User: The target is a GerMN domain-containing protein from Paenibacillus.

Target sequence: MWKDEIILNKLEVSHGNIILDLHVPPTALLGSGGEQFAIEALKHTFFQFGEVSSIELLVDGEHKESLMGHIDLERPMIRNEDREH

Starting nanobody, numbered sequentially along the chain: QVQLVESGGGLVQPGGSLRLSCAASGSISNFLFIGWYRQAPGKQRELVAHILADFIKSYADSVKGRFTISRDNAKNTVYLQMNSLKPEDTAVYYCNETRLTDGMTITRSSSRADSWGQGTQVTVSS

Modelled complex:
Amino acid sequence: MWKDEIILNKLEVSHGNIILDLHVPPTALLGSGGEQFAIEALKHTFFQFGEVSSIELLVDGEHKESLMGHIDLERPMIRNEDREH
Amino acid sequence: QVQLVESGGGLVQPGGSLRLSCAASGSISNFLFIGWYRQAPGKQRELVAHILADFIKSYADSVKGRFTISRDNAKNTVYLQMNSLKPEDTAVYYCNETRLTDGMTITRSSSRADSWGQGTQVTVSS
């Protein structure tokens, strides 16, 4: 079984907003450093597309405080540079 | 326009392993999803696995625990490692990408590609 794999439930794109619904099986749980890396990788992946303005992350259809219990989720995630506009 | 070419298929005994490759003619870093699909004779094409962000993966229930998808952005290649192969895995395997489009929806079992390459034949003989 792959230990650090997160499962996609659903992805929706609407007016530059990404709604990303994930499932984190027990075998994919990471420590806080791994969780932070995963969140940063998600932001990098989607924000490379200029039309993407925000990412809203769900866990099994619910708005959770964190993806895996360690790092508070921004809701929504936005580009760092957009905070300066 | 980036082209995707499947390779690595072949004839293998039950319980055997194969590694499929999906080689891109250019960068795959701006693809949203890259996935493997398969079509057995007389059946509809089905999603086998796909990968987003190198660590968000989806697998058909029939292949969970046996198949592993991975991507190597430096080589512009996506792989499907197939272990513990069974006769029911016999099919033509295809890779395809999904680009970001407004209004799109992708679920765990979606298969939305507009066009398909030649694929690579995997045959598991009992």
């Amino acid at each position: 079984m792959w230990k650090d794999e997160i499962i996609l439930n659903k992805l929706e794109v609407s007016h530059g907003n990404i709604i990303l619904d994930l499932h984190v099986p027990p075998t994919a749980l990471l420590g806080s450093g791994g969780e932070q890396f995963a969140i940063e990788a998600l932001k990098h992946t989607f924000f490379q597309f200029g039309e993407v303005s925000s990412i809203e992350l769900l866990v099994d259809g619910e708005h959770k405080e964190s993806l895996m219990g360690h790092i508070d989720l921004e809701r929504p995630m936005i580009r760092n540079e957009d905070r300066e506009h | 326009q980036v082209q995707l070419v499947e390779s690595g298929g072949g004839l293998v005994q039950p319980g055997g392993s194969l590694r499929l490759s999906c080689a891109a003619s250019g960068s795959i870093s701006n693809f949203l999803f890259i996935g493997w699909y398969r079509q057995a004779p007389g059946k509809q094409r089905e999603l086998v696995a796909h990968i987003l962000a190198d660590f968000i993966k989806s697998y058909a229930d029939s292949v969970k625990g046996r198949f592993t998808i991975s991507r190597d952005n430096a080589k512009n290649t996506v792989y499907l490692q197939m272990n513990s192969l069974k006769p029911e895995d016999t099919a033509v395997y295809y890779c395809n990408e999904t680009r970001l489009t407004d209004g799109m929806t992708i679920t765990r079992s979606s298969s939305r590609a507009d066009s398909w390459g030649q694929g690579t034949q995997v045959t598991v003989s009992s």

Advisor: Every structure and effect on binding here is computed from a modelled interface, not measured.

User: I'm thinking about F55→I/G103→K/R108→G for the binder. Worth it?

Advisor: Not for binding; no change is expected. In CDR2, F55 rests against the target's I6, A38, A41 and L42, whereas isoleucine only grazes W2, I6 and T45. In CDR3, K103 loses a backbone hydrogen bond to target V13, and G108 loses bonds to L8 and N9. New contacts, binder L52 with target L11 and binder I56 with target F46, may compensate. The starting design remains the baseline.

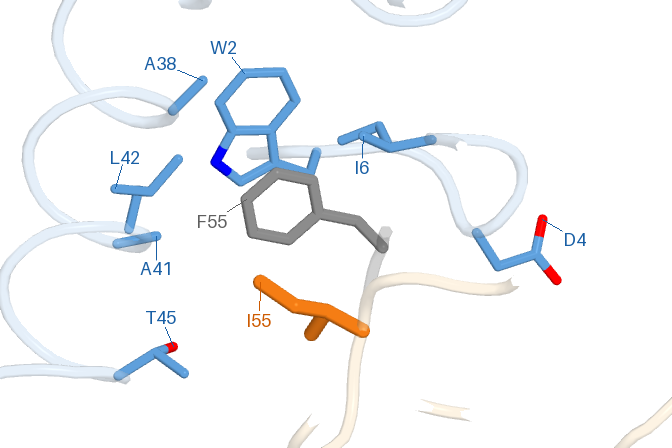
F55→I near target I6, A38, A41 and L42, with the old side chain gray, the new one orange and target residues blue. Here and below, any dashes link polar atoms that lie close in one sampled model; the description keeps to bonds found in a majority of the models.

User: Does the F55→L/D102→W/I106→L variant show enhanced affinity over the baseline?

Advisor: No, predicted affinity is diminished. The variant cannot be placed reliably, so explanations rest on the old contacts. Leucine may cover less of F55's hydrophobic patch, and tryptophan may disrupt the hydrogen bond from binder D102 to the backbone of target H15.

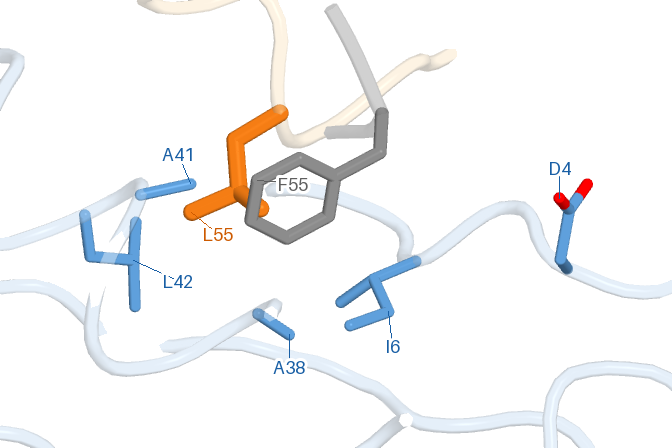
F55→L, laid onto the baseline pose, near target I6, A38, A41 and L42.

User: Would F33→N/F55→I/D102→S make this a better or a worse binder?

Advisor: A worse one, by prediction, with no dependable pose. F55→I also appears in a design that holds level, so suspicion leans toward the others. Asparagine puts a polar group where CDR1's F33 meets the target's hydrophobic L8 and L11, and serine may not reach the H15 backbone.

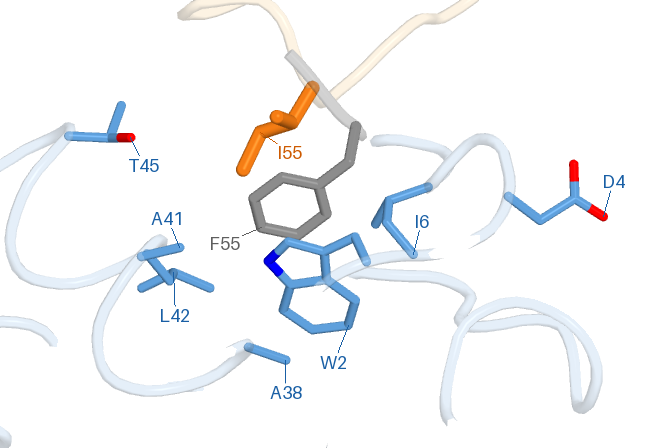
F55→I near target W2, I6, L42 and T45.

User: Is L32→G/I56→Q/R108→H worth trying?

Advisor: Probably not; binding is predicted to fall sharply, and the pose is uncertain. Glycine removes the side chain touching target F46, while glutamine brings polarity among target I6, L8, L22 and L42. Both plausibly cost hydrophobic contact.

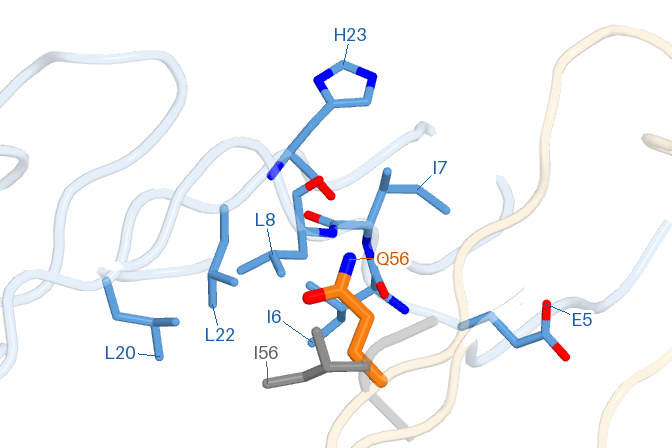
I56→Q, laid onto the baseline pose, near target I6, L8 and L22.

User: Does L52→S/I56→L/Y59→S/D102→Y enhance affinity?

Advisor: No, it is predicted to be greatly diminished, with no clear binding arrangement. Serines are probably too short to replace binder L52 against target F46, or Y59 in its hydrogen bond to target E5. With four substitutions, the blame cannot be assigned.

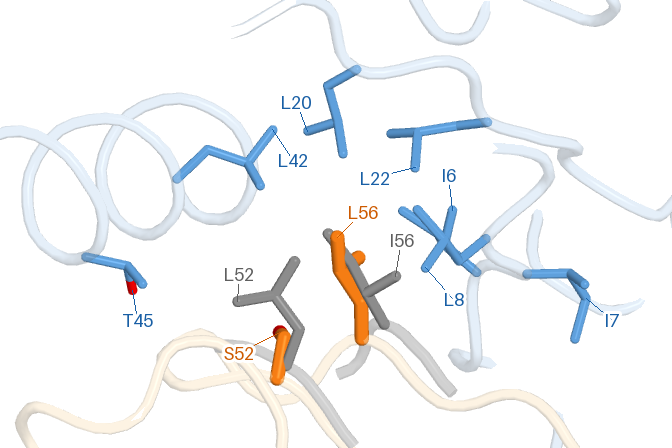
I56→L/L52→S, laid onto the baseline pose, near target I6, L8, L22 and L42.

User: Better or worse with L52→Y/D102→P/I106→P?

Advisor: Worse, in the prediction, and the placement is unresolved. Binder I106 forms a backbone hydrogen bond with the strand at target L11. Proline has no amide hydrogen and restricts the backbone, so it may spoil that pairing.

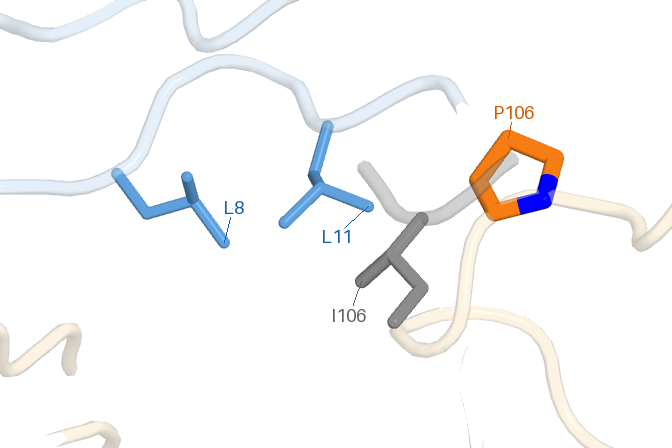
I106→P, laid onto the baseline pose, near target L8 and L11.

User: How about L52→W/K57→Y/L100→G?

Advisor: Probably not worthwhile; a large loss of binding is predicted, without a trustworthy pose. Tyrosine cannot keep K57's salt bridge to target E5, and glycine removes the side chain touching target V13, F49 and E51. Tryptophan may also be too bulky beside target F46.

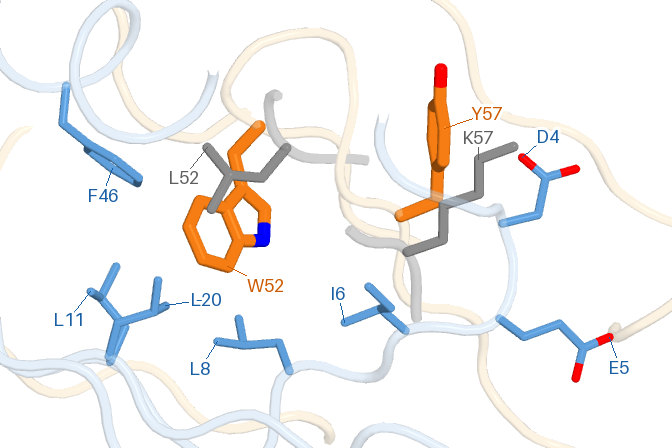
K57→Y/L52→W near target E5, I6, L11 and F46.

User: Is affinity enhanced by L100→V/D102→L/I106→Y?

Advisor: No, it is expected to diminish, and this variant also lacks a settled pose. All three lie in CDR3, along the target's L11 to H15 stretch. Leucine's side chain cannot make D102's hydrogen bond, which is one possible cause.

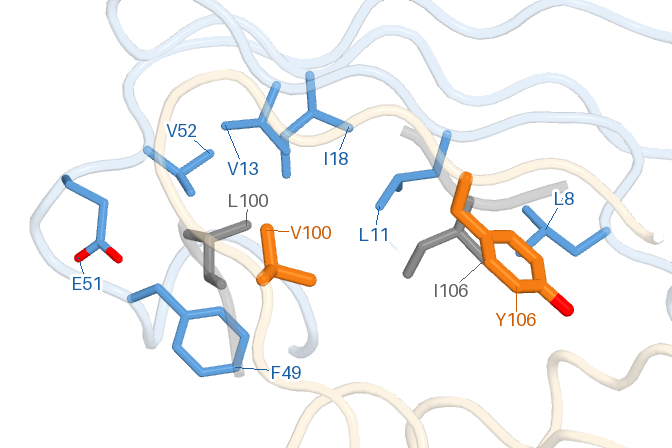
L100→V/I106→Y near target L8, L11, V13 and F49.

User: Can you assess L52→N/F55→H/D102→N?

Advisor: It gives a much worse predicted binder, with no reliable placement. Binder positions 52 and 55 face the target helix running from A38 to F46. More polar side chains probably suit that hydrophobic surface poorly.

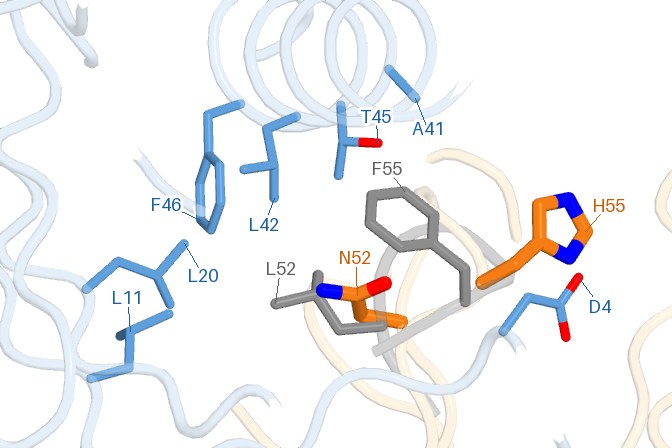
F55→H/L52→N, laid onto the baseline pose, near target A41, L42 and F46.

User: I'm considering F33→Y/L52→H/K57→I. Worth it?

Advisor: Probably not; predicted binding drops steeply, and the pose is in doubt. The substitutions add polar groups beside target L8, L11 and F46 while removing the positive charge beside E5, a likely mismatch on both counts.

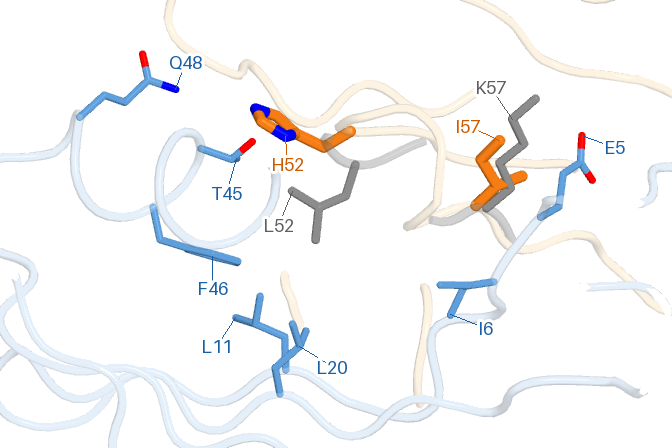
K57→I/L52→H, laid onto the baseline pose, near target E5, I6 and F46.

User: Does I56→M/L100→I/T101→P improve on the baseline's affinity?

Advisor: No, computed affinity is lower, with no firm pose. Methionine may be too long for I56's place among target I6, L8 and L22, or proline may bend CDR3 near target V13. The contacts don't settle it.

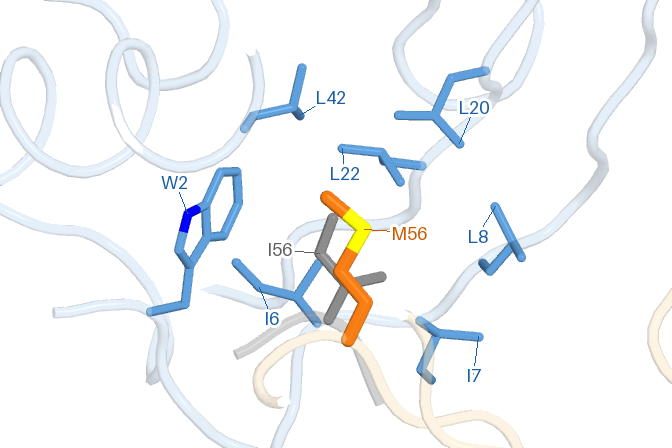
I56→M near target I6, L8, L22 and L42.

User: Does S29→D/F33→I/S58→N make a better or a worse binder?

Advisor: A better one is predicted, and it becomes the baseline. S58 only brushes target L8, but N58 hydrogen bonds to its backbone, and binder R108 gains contact with target I7. I33 touches target L8 and L11 less than phenylalanine does, and position 29 stays peripheral. The new bond is a plausible cause, though it isn't isolated.

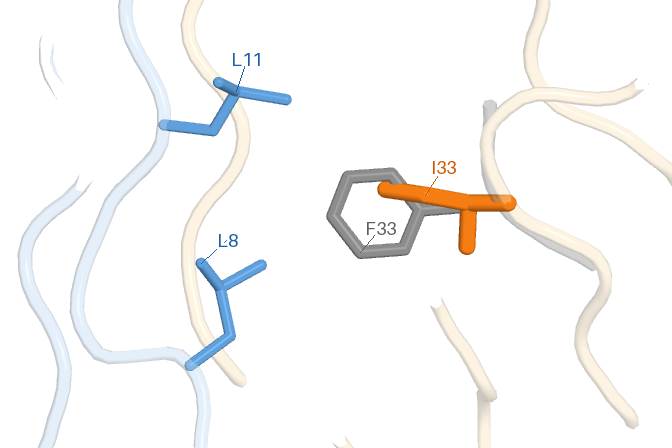
F33→I near target L8 and L11.

User: Next, I34→M/I56→V/T101→S. Worth it?

Advisor: Probably, yes. A gain in binding is predicted, making this the baseline. V56 keeps isoleucine's contacts with target I6, I7, L8 and L22, while positions 34 and 101 make little or no contact. Binder I106 now reaches target L8, and R108 adds a backbone bond to N9. The smaller valine may let the binder settle closer to this strand.

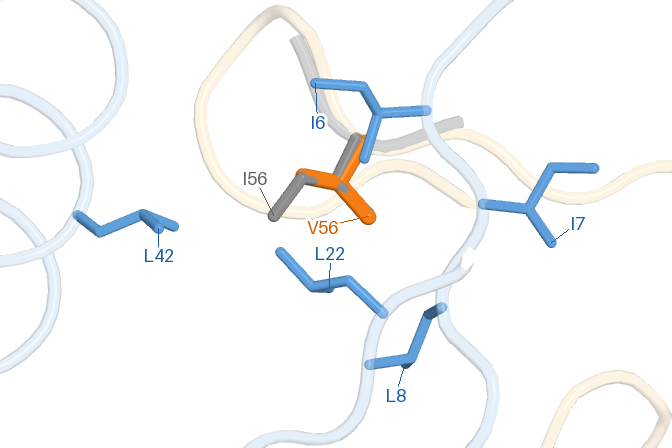
I56→V near target I6, I7, L8 and L22.

User: Does L32→K/V56→I/K57→P/L100→V show enhanced affinity?

Advisor: No, it is strongly diminished in the prediction. K32 abandons the target's F46 and F49. P57 loses both the salt bridge to E5 and the backbone bond to I6, and binder N58 loses its bond to L8. I56 and V100 each touch fewer target residues. CDR2's pairing with the strand appears to loosen.

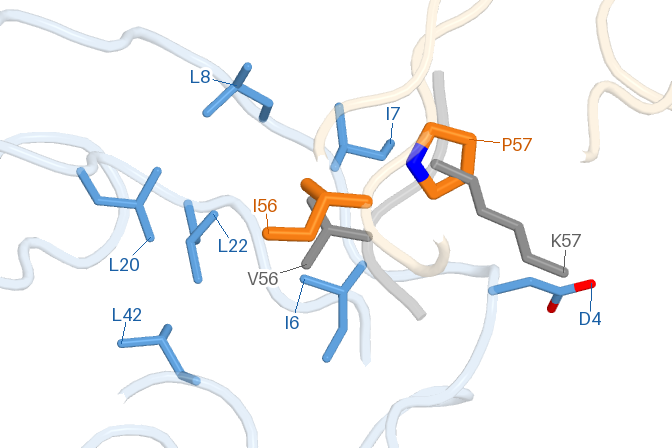
V56→I/K57→P near target I6, I7, L8 and L22.

User: Would L52→V/K57→R/I106→F leave it better or worse?

Advisor: Neither; predicted binding is comparable, so the baseline stays. The binder's V52 keeps target F46 and adds L8, and F106 keeps the backbone bond to L11. R57 loses the links to target E5 and I6 despite its charge. New contacts from binder L32 to target L11, and A53 to F46 and F49, may offset that.

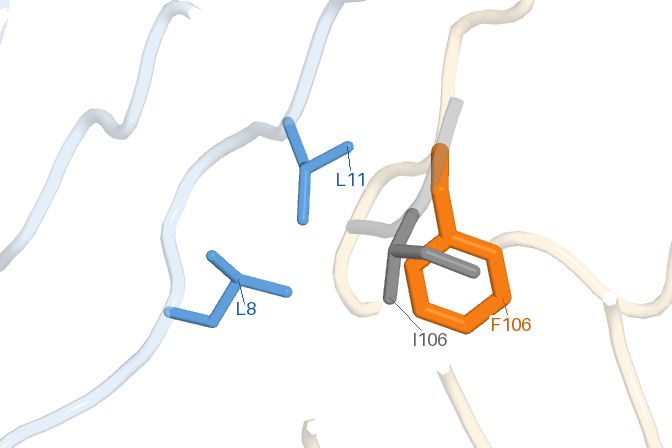
I106→F near target L8 and L11.

User: Is D29→S/L100→P/S109→T/S110→N worth making?

Advisor: Probably, yes; binding is predicted to rise, and this becomes the baseline. Only position 100 has steady target contact: proline keeps the target's F49 and V52 but gives up V13 and E51. Binder R99 gains target F49, and binder L52 gains L20, though R108's backbone bond to N9 goes. Proline may hold CDR3 in a useful shape, but the contacts alone don't explain the gain.

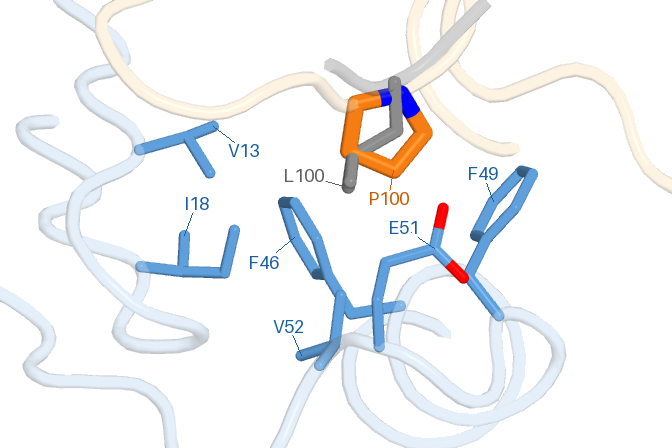
L100→P near target V13, F49, E51 and V52.

User: Does F31→Y/V56→I/N58→L/R99→A enhance affinity?

Advisor: No, a large decline is predicted. L58 cannot make asparagine's hydrogen bond to the target's L8 backbone, and A99 hardly reaches target F49. I56 trades target I7 for L42, while position 31 stays marginal. The losses at 58 and 99 are plausible causes.

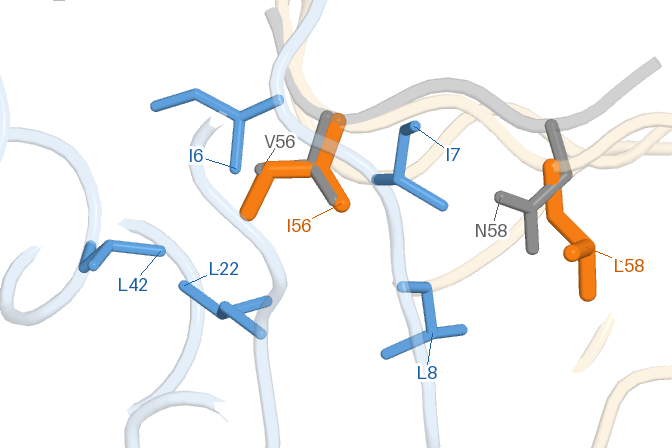
V56→I/N58→L near target I6, I7, L8 and L42.

User: Which design is best overall?

Advisor: The one carrying F33→I/I34→M/I56→V/S58→N/L100→P/T101→S/S109→T/S110→N, with position 29 back to serine. It is predicted to bind far better than the start, with moderate confidence in the modelled interface.

Its sequence: QVQLVESGGGLVQPGGSLRLSCAASGSISNFLIMGWYRQAPGKQRELVAHILADFVKNYADSVKGRFTISRDNAKNTVYLQMNSLKPEDTAVYYCNETRPSDGMTITRTNSRADSWGQGTQVTVSS

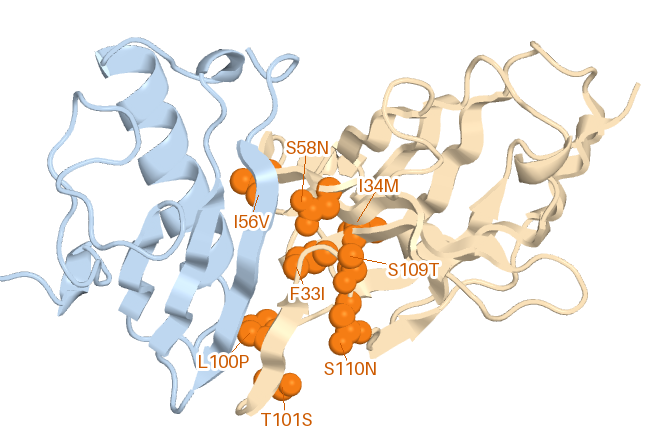
The whole final complex, with the target pale blue, the binder pale orange and side chains that differ from the start as orange spheres.

User: What does this target want from a binder?

Advisor: The predictions favor hydrophobic contact framed by hydrogen bonds to the target's strands, though no substitution is tested alone.

In CDR2, they favor a modest aliphatic residue at 52 against target F46, phenylalanine at 55 against A38, A41 and L42, and valine at 56 among I6, L8 and L22. Binder K57 and Y59 engage target E5, and N58 bonds to the L8 backbone.

Target F49 is covered by binder L32, R99 and P100. CDR3 pairs with the target's strand through the backbones of G103, M104 and I106, with D102 bonding to target H15 and R108 to N9.

Designs fare worse in the predictions when they put polar or aromatic residues at 52, glutamine, leucine or methionine at 56, or proline at the backbone-bonding positions 57 and 106. The same goes for replacing L32 or D102, so those changes are best avoided.